Shaping a minibinder against a Phd/YefM family antitoxin

How do you grip a surface where so much is glycine-rich loop and exposed backbone, with a few hydrophobic side chains scattered among the charges? That is the problem posed by our site on a type II toxin-antitoxin system Phd/YefM family antitoxin from a Gammaproteobacteria bacterium.

Here is the target: MSANGCCLYRAEMGYSRRELLRELPSAVSPYETSLQDDGVVAISCNGRLARLVISNDRNRRIGSLSLPVIDVTIDFENFTERQYAEFVERFRTRLHRGGG

And here is the starting binder, 94 residues long: DVIVFSFESLGANMSDEEQFERLHVVMRELLAFFENNPGDEDVPLAEQWFYRAANAQRRVVRRLRRAGEHGYARRFSRLYRRGQRALDEIEAAQ

Modelled complex:
């Protein structure tokens, strides 16, 4: 059984929900994004579909700081293992370090 | 005291100097966290915030330099390099 038909990615991210929604289109380019009525973000390209779910905002105490945190879950459809790995690496690179 | 921060709090109503100082506080607190808590489970999340804050502060420094304010770059670089060293030391210890 190949895991490439449907894979799951989970990450805790130092974003608010609003920040992530704002940054997501450029972060997953050239995939297209669409915020659905149920709050799921559909990320698509050439029959590949990633469904991204964002938790409600919460704050995390880090030293003296209180910083926004969300949980992100991405469910992948029609990705090969290579496509999944490339997407996740690009997602992490573009969003976890903020570019620069 | 607790310092609440988000990038949304860096509003258009803040001068570049104010934005620099706000980001500098955040970066200094994250550096202290790395130095005092190198094994903490929150280090990966704090690292995300450190680099995002550093990138934002670098952009502010460039704007300040264009406006004739030249002293901010040294302050940024000094703190940034300390943060990078602290994170490198954490990675090396794993």
């Amino acid at each position: 059984m190949s895991a490439n038909g449907c894979c799951l990615y989970r990450a805790e991210m130092g974003y608010s929900r609003r920040e992530l929604l704002r940054e997501l289109p450029s972060a997953v380019s050239p995939y297209e994004t669409s915020l659905q009525d149920d709050g799921v973000v559909a990320i698509s390209c050439n029959g590949r579909l990633a469904r991204l779910v964002i938790s409600n905002d919460r704050n995390r105490r880090i030293g003296s700081l209180s910083l926004p945190v969300i949980d992100v879950t991405i469910d992948f459809e029609n990705f090969t293992e290579r496509q999944y790995a490339e997407f996740v690496e690009r997602f992490r690179t573009r969003l976890h370090r903020g570019g620069g | 005291d607790v310092i609440v921060f988000s990038f949304e709090s860096l509003g258009a109503n803040m001068s570049d100097e104010e934005q620099f100082e706000r980001l500098h506080v955040v970066m200094r607190e994250l550096l202290a966290f790395f130095e005092n808590n190198p094994g903490d489970e929150d280090v990966p999340l704090a690292e995300q915030w450190f680099y995002r804050a550093a990138n934002a502060q670098r952009r502010v420094v460039r704007r300040l330099r264009r406006a004739g304010e030249h002293g901010y770059a040294r302050r940024f670089s000094r703190l940034y390099r300390r943060g990078q060293r602290a994170l490198d030391e954490i990675e090396a210890a794993q």

Every structure and every effect I describe comes from computer prediction, not measurement. Changes are always in the binder, and each step builds on the current lead, the best design so far.

We begin with I3M+E29L+A46D+Q48V. Binder Ile3 and Glu29 touch target Ser64 and Leu65, Ala46 rests against target Ile62, and Gln48 hydrogen-bonds to the backbone of target Glu12 and Gly14. The result is a far poorer predicted binder. Met3 keeps the old contacts and Asp46 gains a salt bridge to target Arg60, but positions 29 and 48 lose their hydrogen bonds, which may outweigh that gain.

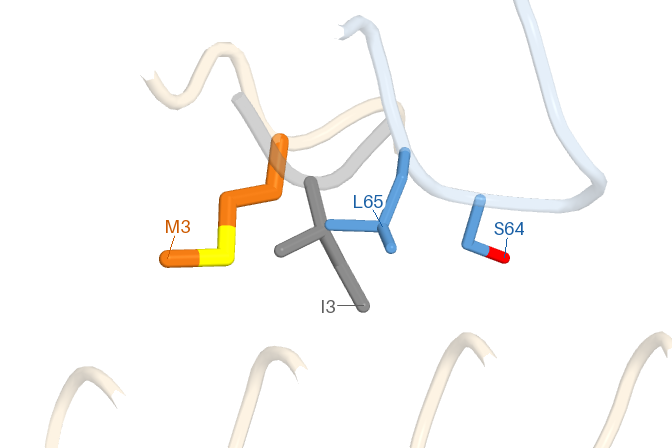
I3M beside target Ser64 and Leu65, with the old side chain gray, the new one orange and target residues blue. Here and below, any dashes link polar atoms that lie close in one sampled model; the text counts only contacts that most of the models share.

Next comes I3V+F7V+E8D+L45D. Binder Ile3 pairs with the target backbone, Phe7 and Glu8 meet target Glu19, and Leu45, in the third helix, lies against target Arg60, Ile62 and Val69. These changes are expected to hurt badly. The binder cannot be placed reliably, so there are no new contacts to explain why.

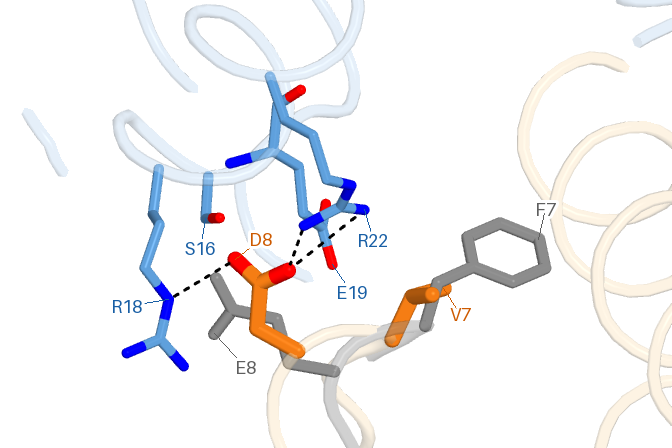
E8D and F7V near target Arg18, Glu19 and Arg22.

F33Y+N55T alters binder Phe33, which touches target Ile62, and Asn55, which hydrogen-bonds to the backbone of target Arg97 and Gly99. Predicted binding is essentially unchanged, and we keep the starting design. Tyr33 still meets target Ile62, and Thr55 trades the hydrogen bonds for packing against target Arg97, so both positions seem to have some latitude.

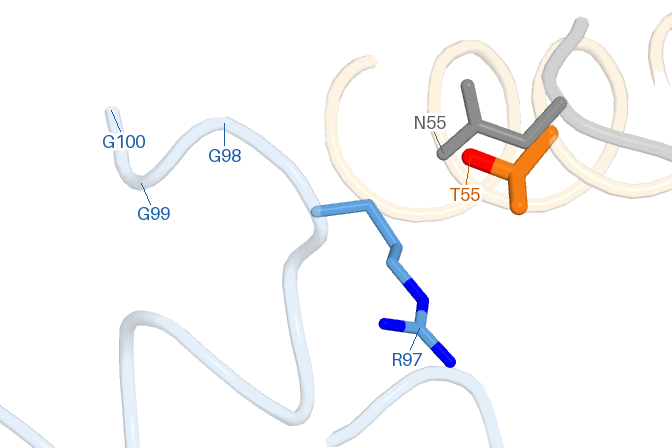
N55T beside target Arg97 through Gly100.

In E29L+R52M, binder Glu29 starts out bonded to target Ser64, while Arg52 bonds to the backbone of target Gly14 and forms a salt bridge with target Glu19. This is a poorer predicted binder. Both replacements still touch the target, but those polar links vanish, suggesting that packing alone is no substitute.

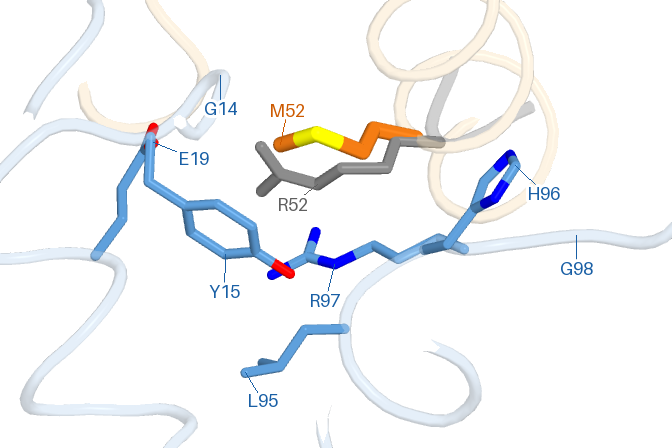
R52M among target Gly14, Tyr15, Glu19 and Arg97.

Now consider D1N+F5L+L45F+Q48R. Binder Asp1 grazes target Ser64, Phe5 pairs backbone to backbone with target Ser66, Leu45 covers target Ile62 and Val69, and Gln48 holds the target backbone. Predicted binding falls sharply. Phe45 reaches more of the target, but the hydrogen bonds at positions 5 and 48 disappear, perhaps because the larger ring disturbs the fit.

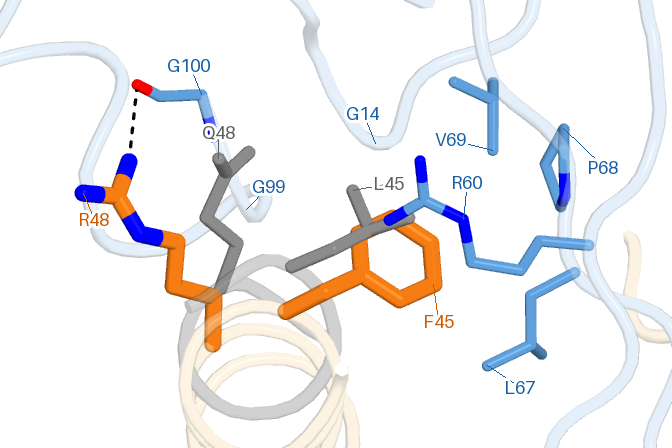
L45F and Q48R with target Gly14, Arg60, Leu67 and Val69.

E8W+Q48T+R52L+Y80E replaces binder Glu8, which lies against target Arg18 and Glu19, both hydrogen-bond partners of target Gly14, and Tyr80, which has no lasting contact. Together they are expected to hurt greatly. Trp8 adds a hydrogen bond to target Ser16, but Thr48 and Leu52 make none to the backbone, probably the larger consideration.

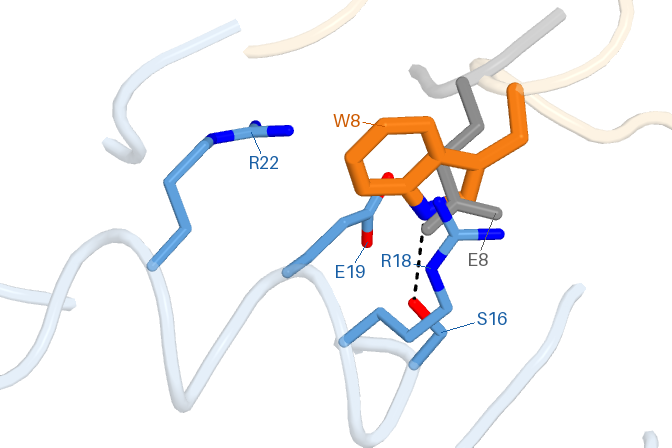
E8W near target Ser16, Arg18, Glu19 and Arg22.

Take V4D+S6I+Y51Q+Y80E. Binder Val4 brushes target Ser66, Ser6 touches target Pro68, Tyr51 leans on target Arg97, and Tyr80 stands clear. The prediction hardly moves, so the current lead stays. Asp4 gains a hydrogen bond to target Ser66, while Gln51 lets go of target Arg97. These effects may cancel, or each may be small.

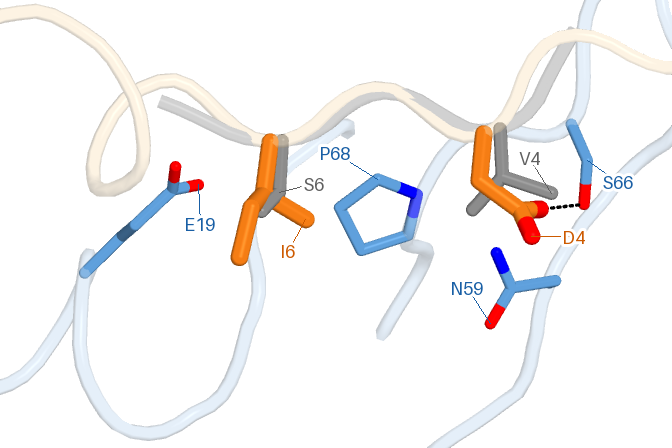
S6I and V4D near target Ser66 and Pro68.

L45A+R52M changes the binder leucine on target Ile62 and Val69, and the arginine spanning target Gly14 and Glu19. We get a much poorer predicted binder. Ala45 scarcely reaches the surface, Met52 loses the polar links, and even unchanged binder Gln48 loses its backbone bonds. These neighbors along the helix seem to support one another.

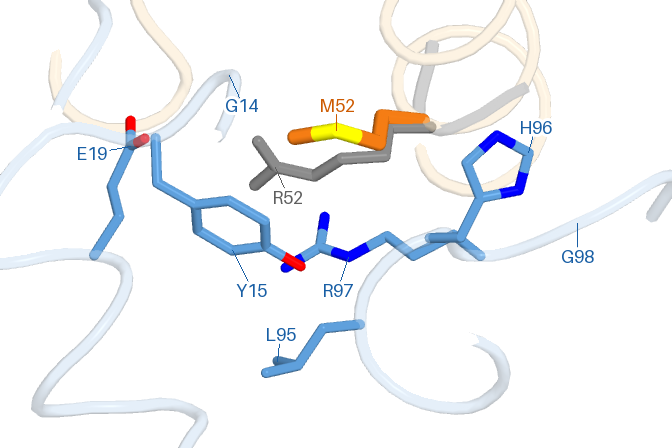
R52M with target Gly14, Tyr15, Glu19 and Arg97.

In G11S+W49Y, binder Gly11 has no stable contact, while Trp49 sits against target Gly14, Leu67 and Pro68. The pair is expected to help, and this becomes the current lead. Tyr49 keeps an aromatic ring in place and adds hydrogen bonds to the backbone of target Gly14 and Pro68. Its hydroxyl, able both to donate and to accept, is the likely reason, although Ser11, still off the interface, could contribute.

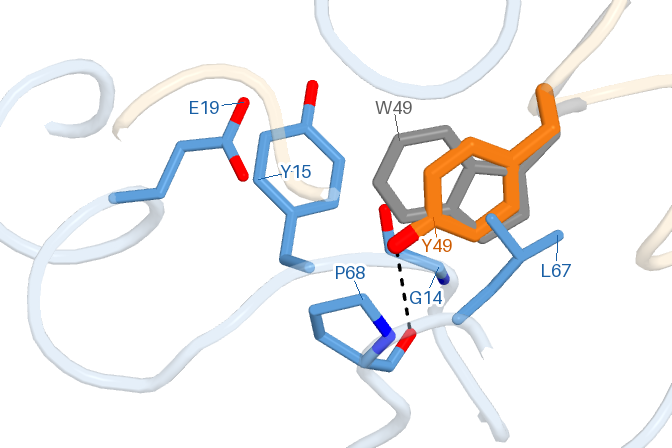
W49Y among target Gly14, Leu67 and Pro68.

From there we try E29K+Y49W+Y51L+R52E. Binder Glu29 bonds to target Ser64, Tyr51 now only skims target Arg97, and Tyr49 and Arg52 both bond to target Gly14. The predicted loss is large. Lys29 keeps its bond, but Trp49 lacks the tyrosine's, and Glu52 pairs with target Arg97 in place of Glu19. A new salt bridge apparently cannot repay the lost network.

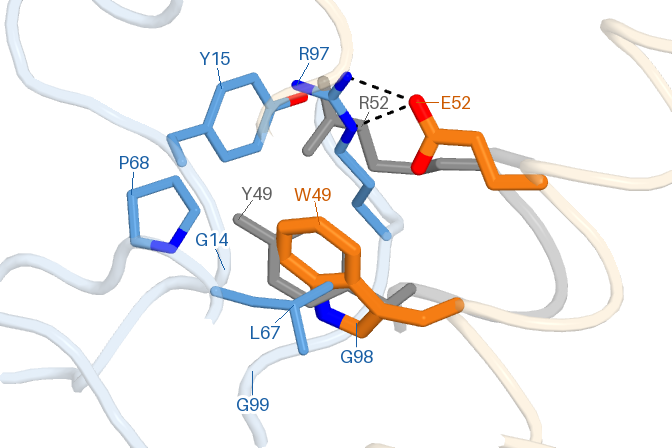
Y49W and R52E with target Gly14, Pro68 and Arg97.

The next step is D1N+E47D+Y51H+R58E. Binder Asp1 lightly touches target Arg61 and Ser64, Tyr51 skims target Arg97, and Glu47 and Arg58 have no steady partner. This is a better predicted binder, and all four changes carry forward. Asp47 and His51, a helical turn apart, both hydrogen-bond to target His96. That plausibly explains the gain, though neither change is tested alone.

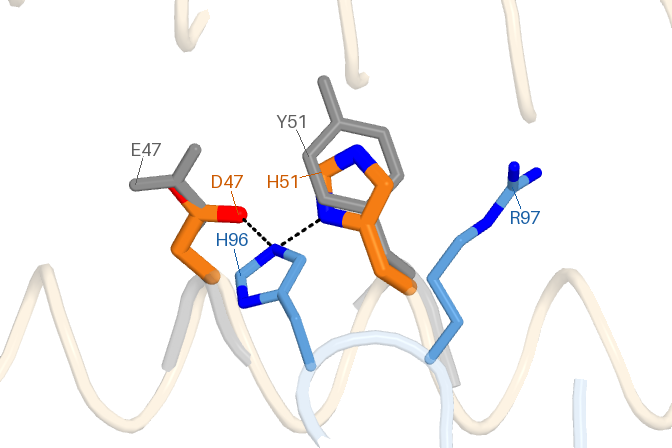
Y51H and E47D beside target His96 and Arg97.

Then comes V2Q+Q48T+N55T+R59Q. Binder Val2 touches target Arg61 and Ser66, while Gln48, Asn55 and Arg59 bond to the target backbone at Gly14, Arg97 and Gly99, respectively. The set is expected to hurt. Thr55 keeps its bond, but Thr48 and Gln59 lose theirs, perhaps for lack of reach. The hydrogen bond from binder His51 to target His96 goes too.

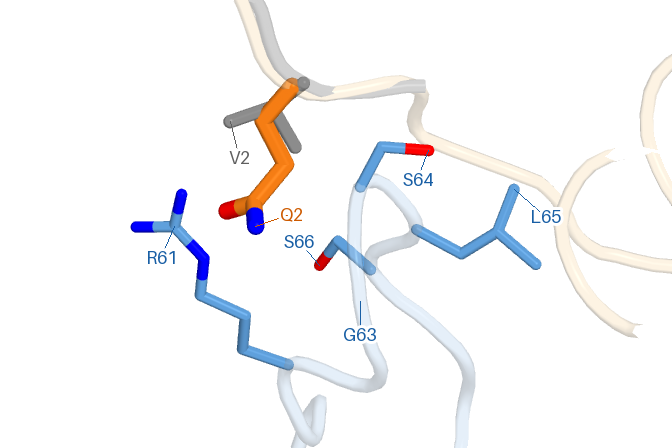
V2Q near target Arg61 and Ser66.

What about F7L+A46V+Q48R+R52H? Binder Phe7 contacts target Glu19, Ala46 grazes target Ile62, and Gln48 and Arg52 hold target Gly14. A far poorer predicted binder emerges. Arg48 finds new bonds to target Tyr15 and Leu95, but Leu7 and His52 barely engage. The bonds to target Gly14 and Glu19 look hard to replace.

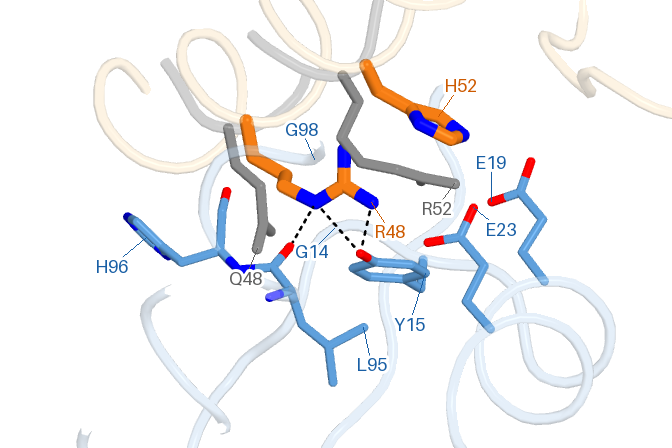
Q48R and R52H among target Gly14, Tyr15, Glu19 and Leu95.

M14E+F34L changes binder Met14, in a loop, and Phe34, in the second helix, neither in sustained contact with the target. Predicted binding improves, giving us a new current lead. The replacements also stay off the interface, while binder Arg59 gains a backbone hydrogen bond and packing at target Gly100. The effect may be indirect; the contacts do not show how it arises.

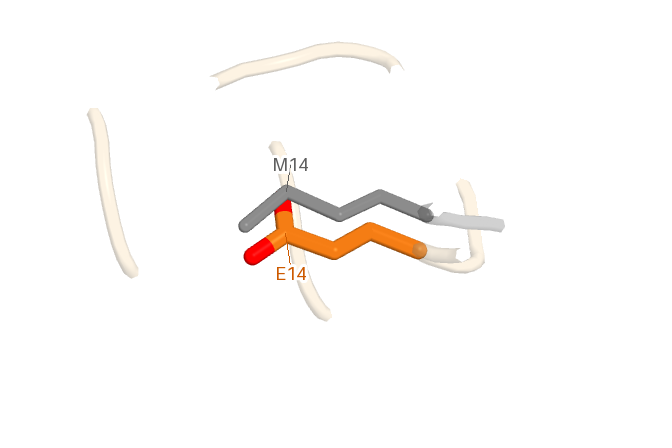
M14E, with no target residue close enough to draw.

With E8Q+F33M, we change binder Glu8, salt-bridged to target Arg18 but close to negatively charged target Glu19, and Phe33, against target Ile62. The prediction is a draw, and neither change is kept. Met33 preserves the packing, and neutral Gln8 removes an attraction and a repulsion that may offset each other.

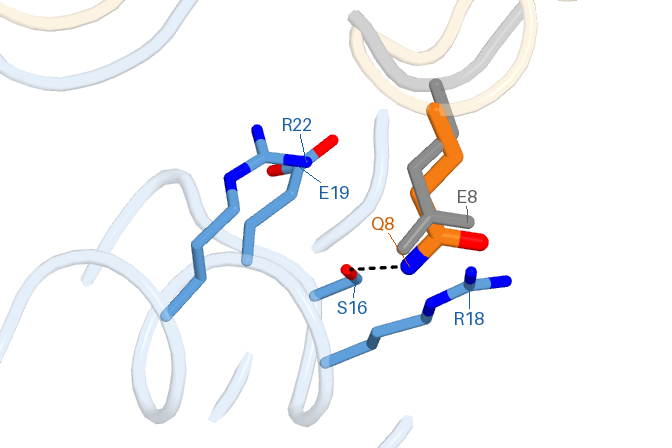
E8Q beside target Arg18 and Glu19.

R22F+H51Y replaces binder Arg22, which has no regular target partner, and His51, which bonds to target His96. This is expected to hurt. Tyr51 shifts to packing on target Arg97, and binder Glu8 loses its salt bridge. Losing the histidine's bond is a plausible cause, but Phe22 may share the blame.

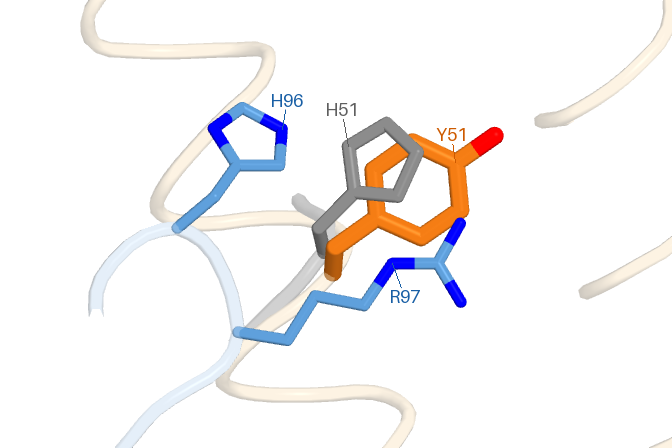
H51Y beside target His96 and Arg97.

The best design therefore carries D1N+G11S+M14E+F34L+E47D+W49Y+Y51H+R58E. It is a far better predicted binder than the start, with a confidently modelled interface.

Here is its sequence: NVIVFSFESLSANESDEEQFERLHVVMRELLAFLENNPGDEDVPLADQYFHRAANAQERVVRRLRRAGEHGYARRFSRLYRRGQRALDEIEAAQ

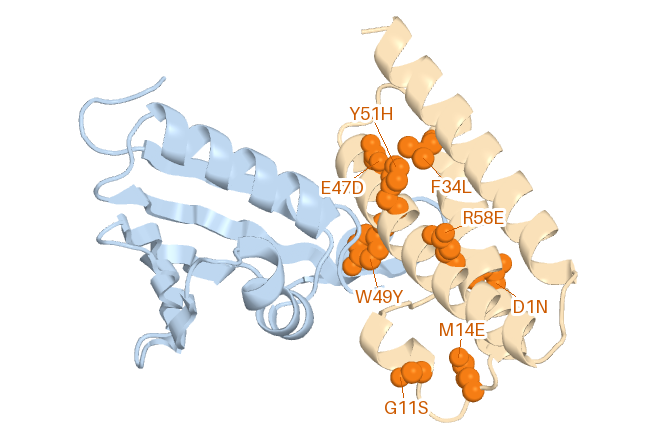
The final complex, with the target pale blue, the binder pale orange and side chains that differ from the start as orange spheres.

So what does this target want? The predictions favor a third helix whose side chains hydrogen-bond to exposed target backbone. Binder Gln48, Tyr49 and Arg52 converge on target Gly14, with the tyrosine also reaching target Pro68 and the arginine pairing with target Glu19. Compact polar residues at binder positions 47 and 51 suit target His96, while binder Asn55, Glu58 and Arg59 hold the target's tail.

Beside that network, the favored designs keep binder Ile3 and Phe5 paired with the backbone around target Ser66, a leucine at binder position 45, and hydrophobic side chains at binder positions 26, 30 and 33 over target Leu65 and Ile62. The changes come in groups, so individual blame is uncertain, but every step replacing binder Leu45, Gln48 or Arg52 gives a poorer predicted binder. The predictions argue for keeping those three, and against trading their contacts for extra bulk or a new salt bridge.